# Swapping side chains in an antibody against profilin

The target is profilin from Hypocreales: MSLVSTGHIAKGAIISAAGDSVWATSTDLQIKPEEMKAIAAIVNGDAAAKDKAFADGLFVGGERYVMARAEERSIYARSKRDGVAIAKTKQAIVIGLHGEAQVAGNASSTVESLADYLISQSY

The starting antibody Fv, with VH and VL each numbered sequentially: VH: EVQLVESGGGLVKPGGSLKLSCAASGFTSSIPLISWVRQSPEKRLEWVATIMLLIDQTYYPDSVKGRFTISRDNAKNTLYLQMSSLRSDDTAIYYCTRSDMPPFAMQYWGQGTILTVSS VL: DIVVTQSPKFMSTSAGDRVSITCKARQDILVNFNWYQQKPGQSPKLLIYRASNRHTGVPDRFTGSGSGTDFTLTISSVQSEDVADYFCQQNYYGTVTFGAGTKLELK

Computed backbone of the complex, before any changes:
Amino acid sequence: MSLVSTGHIAKGAIISAAGDSVWATSTDLQIKPEEMKAIAAIVNGDAAAKDKAFADGLFVGGERYVMARAEERSIYARSKRDGVAIAKTKQAIVIGLHGEAQVAGNASSTVESLADYLISQSY
Amino acid sequence: EVQLVESGGGLVKPGGSLKLSCAASGFTSSIPLISWVRQSPEKRLEWVATIMLLIDQTYYPDSVKGRFTISRDNAKNTLYLQMSSLRSDDTAIYYCTRSDMPPFAMQYWGQGTILTVSS
Amino acid sequence: DIVVTQSPKFMSTSAGDRVSITCKARQDILVNFNWYQQKPGQSPKLLIYRASNRHTGVPDRFTGSGSGTDFTLTISSVQSEDVADYFCQQNYYGTVTFGAGTKLELK
């Protein structure tokens, strides 16, 4: 199973839970080091990082997304009809970007399902 | 215990094709990352292909993109490197490497199989 | 491709000496950096992963350090069994680049 092959995600990545390494990424997606750190801080419970993202936006691949939700292990953010869904596991953070051809709910479910799979494999 | 065994190396003329195999046994990981790395006669190491099986993603350096393809047989515990349009500078020992855990450093290396491209 | 420049190319030292091998990446790769040892007639073996973590069975005298663009492998007290070629490697964004290698010899 692949994030993109479901048709619900345009681009995807999996990074370390610490936000300091890339496990896998779509060849057309480059998440900057500072962007990975910000994502990791939010999903790891840093309240200041969460507040900053709600105030300033979340940046992924150089694009700005407006925070819509940040709860426990998950983030959803939007830029017009585009969006980014993020879910944390113990060792990883799954990131899925969708475009206007996709639906936010399906994109979020796809990202959460891969996160659940990684958890089931002790990641 | 765990083992990687490469095979299929040989002598090929320039422009030719060859398919290498990597047989894996004893591994239990559900998120393996497997690569092919070659070592030139001058001992330089060069990565030539990776497959990340969890998301079915492949990667190639520009030097072999379009000429080399990594693949696997669903029914076998075997990976392949299909090589075409071979050149003399493709002459090397080809290693199969595997990583079973993040951050996907190359934990396991086979013994290598030798490809010689010569007229 | 992310170019990684390794130095020195050759190193001749005495047993017990402290030595360092350096690698520099052209761009920030965080800690996506590894070190390998290859003894004569053998396949490479993993020494250090994620810049600073020793692989299982690697002696404490091997230390990896650095992040971003500058990485160092230090051997605090060289032993005769450390005679080998050493290679650094970046593995960022699903691409892999090795340094040119360092040959370590004893005097």

Every structure and binding effect here is a model's prediction, presumably a sensible guess but never a measurement.

## VH Phe104 to Tyr, VL Leu30 to Gly

Problem: What happens when one side chain gains a hydroxyl and another disappears?

Solution: The modelled interface deteriorates. VH Phe104 rests against profilin's Trp23, which tyrosine only grazes. VL Leu30 covers profilin's Asp20 and Pro33, while glycine makes no lasting contact. Either loss could be responsible, and the starting design stays.

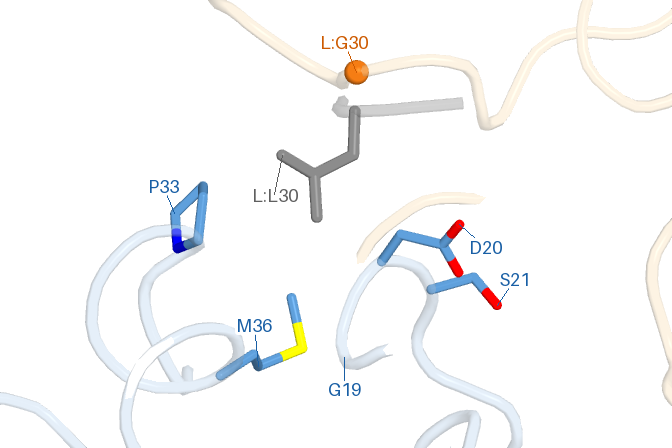
VL Leu30 to Gly near profilin's Asp20 and Pro33, with the old side chain gray, the new orange and target residues blue. These views use one predicted model apiece and draw its polar contacts as dashes; only those that persist from model to model count as bonds in the text.

## VH Ser29 to Asn, VL Tyr93 to Ile

Problem: How does a branched side chain compare with a ring, alongside a new amide?

Solution: This mutant underperforms in silico. VL Tyr93 touches profilin's Val22, Gln30 and Ile31 and hydrogen-bonds to the Ile31 backbone. Isoleucine, shorter and without a hydroxyl, keeps only Val22. VH Asn29 finds no steady partner, and neighboring VH Ser30 loses profilin's Gln121.

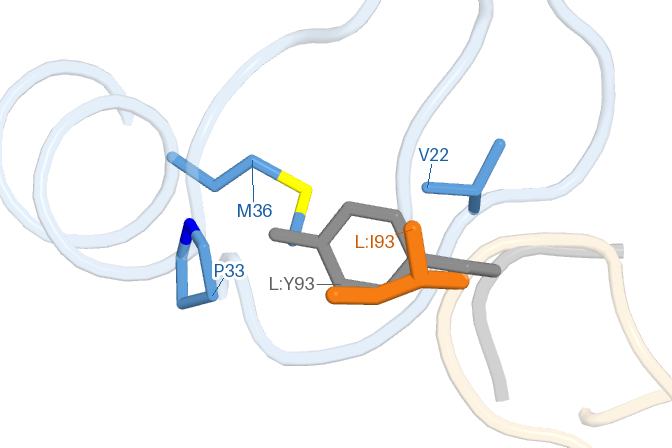
VL Tyr93 to Ile near profilin's Val22, Pro33 and Met36, with the old binder overlaid on the new pose.

## VH Met52 to Gln, VH Met101 to Ile

Problem: What does replacing two methionines do?

Solution: It is predicted to boost binding, and both swaps carry forward. VH Gln52 settles against profilin's Ala24, which methionine only brushed, while VH position 101 has no steady contact before or after. New packing on profilin's Thr25, Thr27 and Pro33 may outweigh the loss of a Tyr117 contact and a salt bridge to Asp20.

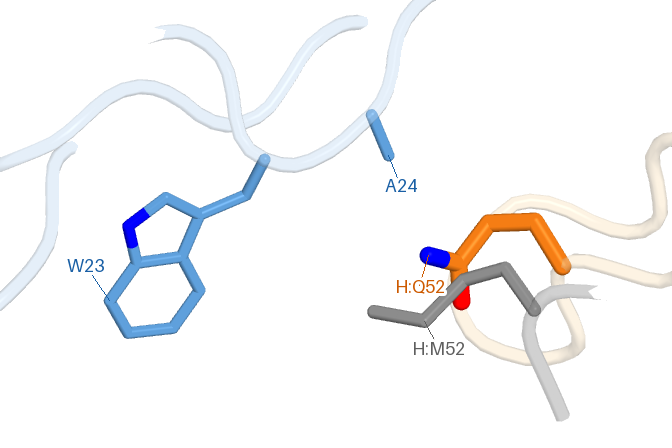
VH Met52 to Gln beside profilin's Trp23 and Ala24.

## VH Leu54 to Phe, VL Asn32 to Leu

Problem: How does the interface take extra hydrophobic bulk?

Solution: Predicted binding diminishes sharply. In the best design so far, VH Leu54 touches profilin's Ile14, and VL Asn32 hydrogen-bonds to its Val22 backbone, which a leucine side chain cannot do. The mutant cannot be placed reliably, so the cause remains uncertain.

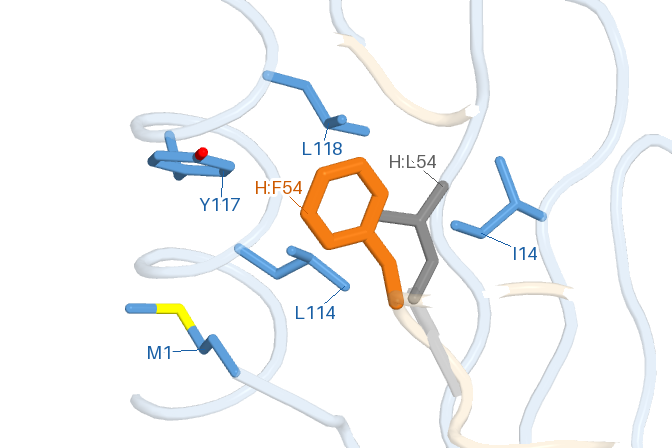
VH Leu54 to Phe near profilin's Ile14, Tyr117 and Leu118.

## VH Asp56 to Tyr, VL Tyr93 to Arg

Problem: What follows from removing a negative charge and adding a positive one?

Solution: The modelled interaction gets weaker. VH Tyr56 gains packing on profilin's Ser2. VL Arg93 hydrogen-bonds to the target backbone at Leu29 and Ile31, but gives up tyrosine's packing on Thr25 and Ile31. Hydrogen bonds alone may not replace the ring.

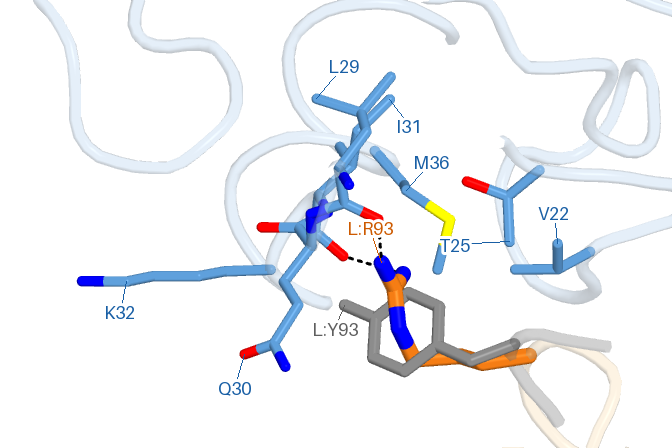
VL Tyr93 to Arg near profilin's Leu29, Gln30 and Ile31.

## VH Ile31 to Phe, VL Tyr92 to Arg

Problem: What if VH gains a ring while VL trades one for a charge?

Solution: The mutant underperforms badly in silico. VL Tyr92 lies against profilin's Val22 and Met36, whereas arginine only skims them, plausibly because its charge suits this greasy patch poorly. VH Phe31 loses isoleucine's contact with profilin's Tyr123 and hardly reaches Tyr117.

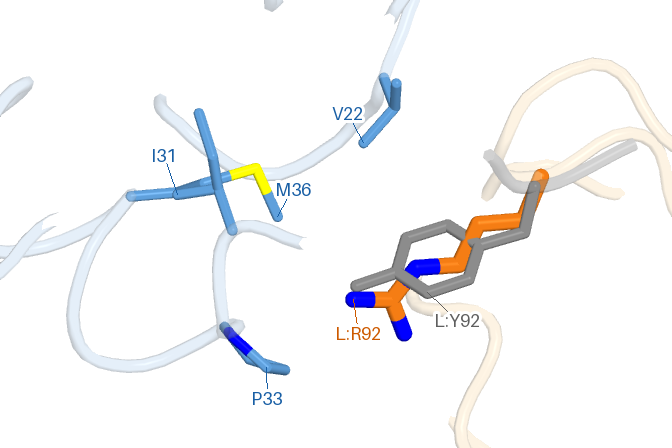
VL Tyr92 to Arg near profilin's Val22, Pro33 and Met36.

## VH Leu54 to Tyr, VH Asp56 to Glu, VL Val31 to Phe

Problem: How do three larger side chains fare?

Solution: They are predicted to diminish binding. VH Tyr54 keeps profilin's Ile14 and adds Ala24, VH Glu56 hydrogen-bonds to its Ser5, and VL Phe31 preserves valine's contacts with its Asp20. These contacts do not explain the decline.

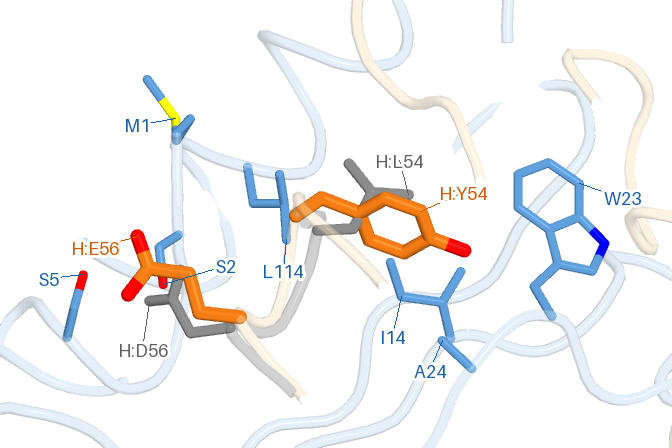
VH Leu54 to Tyr and Asp56 to Glu near profilin's Ser5, Ile14 and Ala24.

## VH Pro102 to Gly, VH Pro103 to Leu, VL Asn32 to Thr

Problem: What comes of replacing two prolines and shortening a polar side chain?

Solution: The modelled interface deteriorates severely. The VH prolines press on profilin's Ser21, Trp23 and Tyr123, and their replacements largely let go, perhaps because the rigid rings shape the loop. VL Thr32 also lacks asparagine's bond to the target's Val22 backbone.

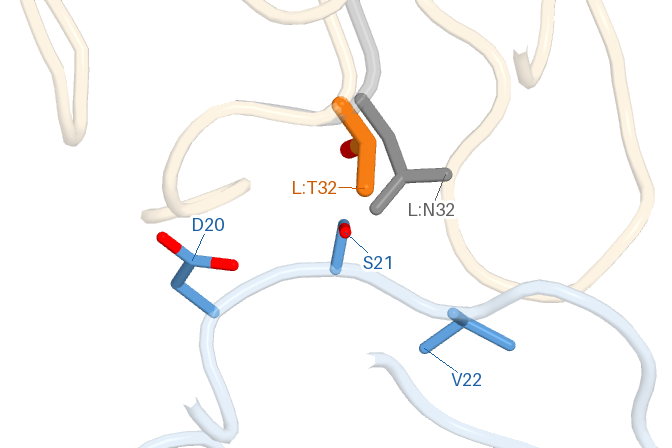
VL Asn32 to Thr beside profilin's Asp20, Ser21 and Val22.

## VH Ser30 to Asp, VH Pro102 to Val

Problem: How does a single proline swap fare beside a new acid?

Solution: The modelled interaction gets much weaker. VH Val102 loses profilin's Trp23 and Tyr123, and VH Phe104 also leaves Trp23, again suggesting that proline organizes the loop. The hydrogen bond from VH position 30 moves from profilin's Gln121 to Tyr117.

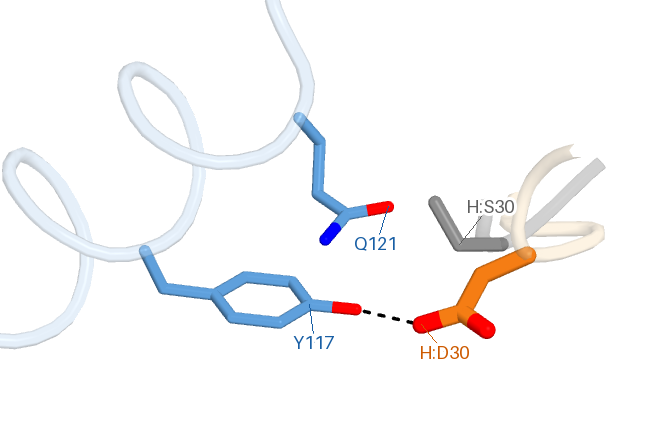
VH Ser30 to Asp near profilin's Tyr117 and Gln121.

## VH Phe104 to Gln, VL Tyr93 to Phe

Problem: What if one ring becomes an amide and another sheds its hydroxyl?

Solution: Predicted binding diminishes. VH Gln104 still meets profilin's Trp23. VL Phe93 keeps the target's Gln30 and Ile31, but loses Thr25 and the hydrogen bond to the Ile31 backbone, which presumably needs the hydroxyl.

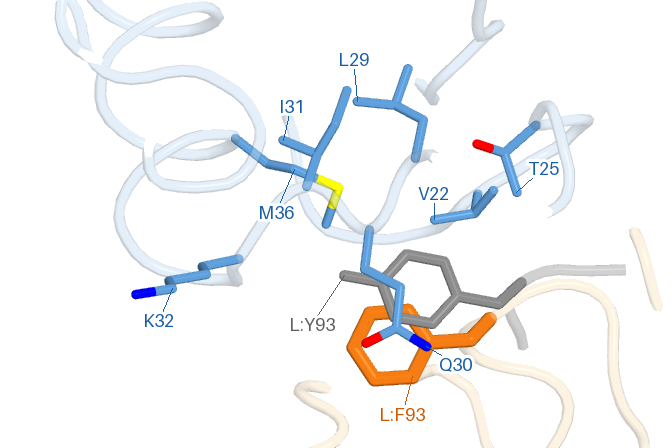
VL Tyr93 to Phe near profilin's Thr25, Gln30 and Ile31.

## VH Ile31 to Phe, VH Gln57 to Met

Problem: How does VH Phe31 behave when paired with a methionine?

Solution: The modelled interface improves, making this the best design so far. Where isoleucine touched only profilin's Tyr123, the broader ring nestles among Tyr117, Leu118, Gln121 and Tyr123, though VH Ser30 loses its bond to Gln121. VH Met57 keeps glutamine's contact with profilin's Thr27. The same ring made little contact alongside VL Arg92, so its fit seems to depend on context.

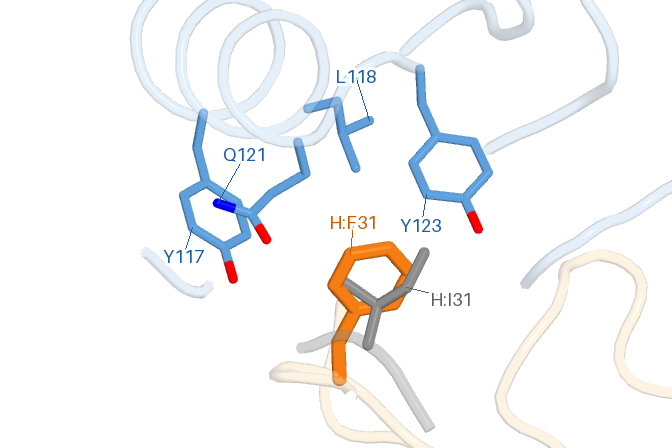
VH Ile31 to Phe among profilin's Tyr117, Leu118, Gln121 and Tyr123.

## VH Leu54 to Gln, VH Tyr59 to Glu

Problem: What does a more polar second VH loop do?

Solution: It is predicted to diminish binding greatly. VH Gln54 trades leucine's packing on profilin's Ile14 for a backbone bond to Leu3. VH Glu59 hydrogen-bonds to profilin's Thr27, but loses tyrosine's packing there and its bond to the Thr25 backbone. VH Gln52 also releases profilin's Trp23 and Ala24, suggesting wider disruption.

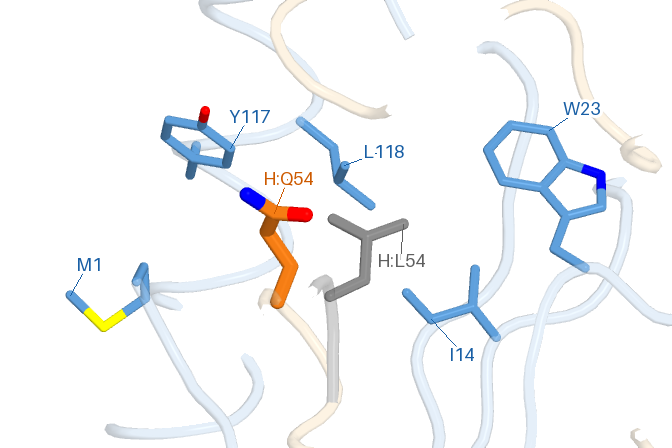
VH Leu54 to Gln near profilin's Ile14, Trp23 and Leu118.

## VH Thr58 to Ile, VL Tyr92 to Phe, VL Thr95 to Val

Problem: What is the effect of removing three hydroxyls?

Solution: This mutant outperforms in silico, and all three swaps are kept. VL Phe92 retains profilin's Val22 and Met36 and adds Pro33, a plausible match of nonpolar ring and nonpolar patch. Neither VH position 58 nor VL position 95 steadily touches the target before or after, though they may contribute indirectly.

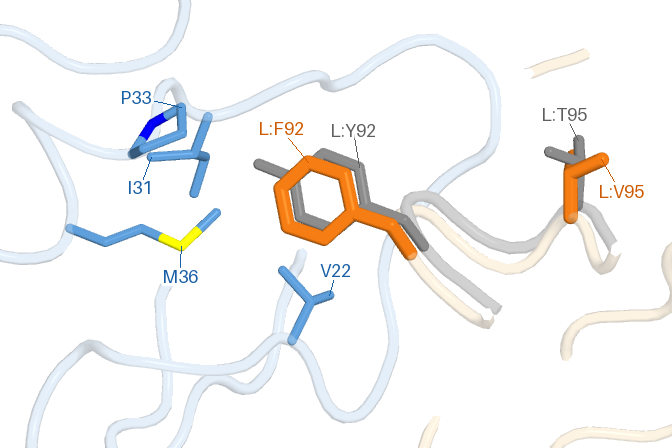
VL Tyr92 to Phe and Thr95 to Val, with profilin's Val22, Pro33 and Met36.

## VH Pro103 to Leu, VL Tyr93 to Phe

Problem: How do these two swaps behave together?

Solution: The modelled interaction becomes far weaker. VH Pro103 sits against profilin's Ser21 and Trp23, which leucine merely brushes. VL Phe93 again loses the target's Thr25 and the bond to its Ile31 backbone. Both losses probably matter.

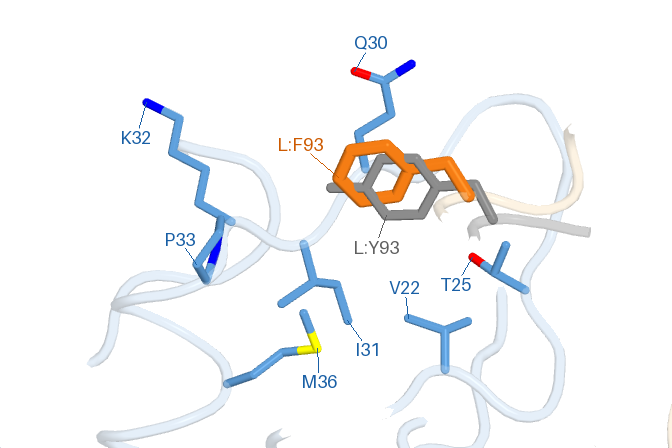
VL Tyr93 to Phe beside profilin's Thr25, Gln30 and Ile31.

## VH Ser30 to Thr, VL Val31 to Ile, VL Val96 to Ala

Problem: What do three modest changes in size bring?

Solution: Predicted binding is about unchanged, and the swaps are not kept. VH Thr30 gains a hydrogen bond to profilin's Tyr117. VL Ile31 holds profilin's Asp20 as valine does, partly through a backbone bond that needs no particular side chain. VL position 96 stays off the interface.

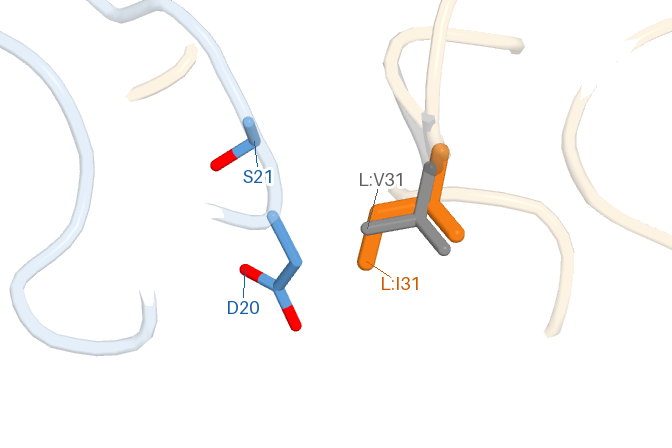
VL Val31 to Ile beside profilin's Asp20 and Ser21.

## VL Asn32 to His, VL Phe92 to Trp

Problem: How do two bulkier aromatic residues fare in VL?

Solution: The modelled interface deteriorates markedly. VL His32 keeps the bond to profilin's Val22 backbone but loses packing on that residue. VL Trp92 loses the target's Val22 and Met36 and only grazes Pro33, so its double ring may be too large.

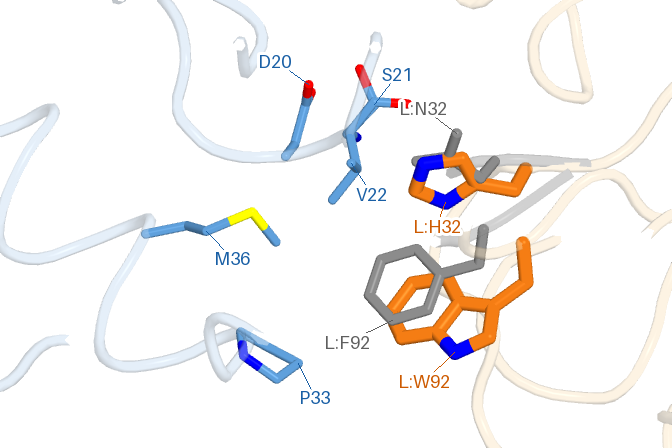
VL Asn32 to His and Phe92 to Trp near profilin's Val22, Pro33 and Met36.

## VH Asp100 to Met, VH Pro102 to His, VL Leu30 to Tyr

Problem: What happens when side chains grow on both chains?

Solution: The mutant underperforms by a wide margin in silico. VH Met100 loses a backbone hydrogen bond to profilin's Tyr123, and VH His102 lacks proline's packing on Trp23 and Tyr123. VH Phe104 leaves the target's Trp23 too, consistent with a reshaped loop. VL Tyr30 keeps profilin's Pro33 but drops Asp20.

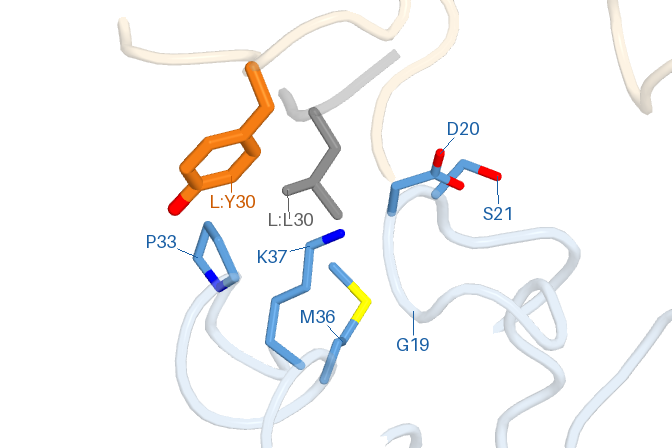
VL Leu30 to Tyr near profilin's Asp20 and Pro33.

## The final design

The overall best design carries VH Ile31 to Phe, Met52 to Gln, Gln57 to Met, Thr58 to Ile and Met101 to Ile, plus VL Tyr92 to Phe and Thr95 to Val. It far outperforms the start in silico, with a confidently modelled interface.

Its sequence is: VH: EVQLVESGGGLVKPGGSLKLSCAASGFTSSFPLISWVRQSPEKRLEWVATIQLLIDMIYYPDSVKGRFTISRDNAKNTLYLQMSSLRSDDTAIYYCTRSDIPPFAMQYWGQGTILTVSS VL: DIVVTQSPKFMSTSAGDRVSITCKARQDILVNFNWYQQKPGQSPKLLIYRASNRHTGVPDRFTGSGSGTDFTLTISSVQSEDVADYFCQQNFYGVVTFGAGTKLELK

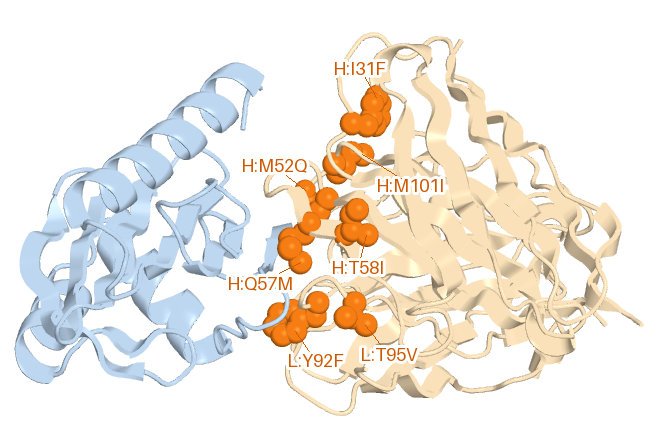
The final complex, with profilin pale blue, the antibody pale orange and changed side chains as orange spheres.

## What this profilin wants from a binder

Because swaps come in groups, preferences at single positions are inferences. Around profilin's Ser21, Trp23 and Tyr123, the predictions favor rigid prolines at VH 102 and 103, with phenylalanine at VH 104. Nonpolar patches appear to suit phenylalanine at VL 92, against profilin's Val22, Pro33 and Met36, and VH Leu54 and Ile55 around its Ile14. Leucine is favored at VL 30. VH Phe31 belongs to an improved mutant, though its contacts are not among the final design's steady ones.

The predictions also favor polar groups that reach profilin's backbone: VH Gln52 to Trp23, VH Tyr59 to Thr25, VL Asn32 to Val22 and VL Tyr93 to Ile31. The adjacent VL rings thus seem to have different jobs, with Phe92 supplying nonpolar packing and Tyr93 needing both ring and hydroxyl.

The models disfavor replacing the prolines or those backbone partners, putting charge or extra bulk at VL 92, and making VH 54 aromatic or polar. A new hydrogen bond often accompanies weaker predicted binding, so it should be weighed against whatever packing is lost.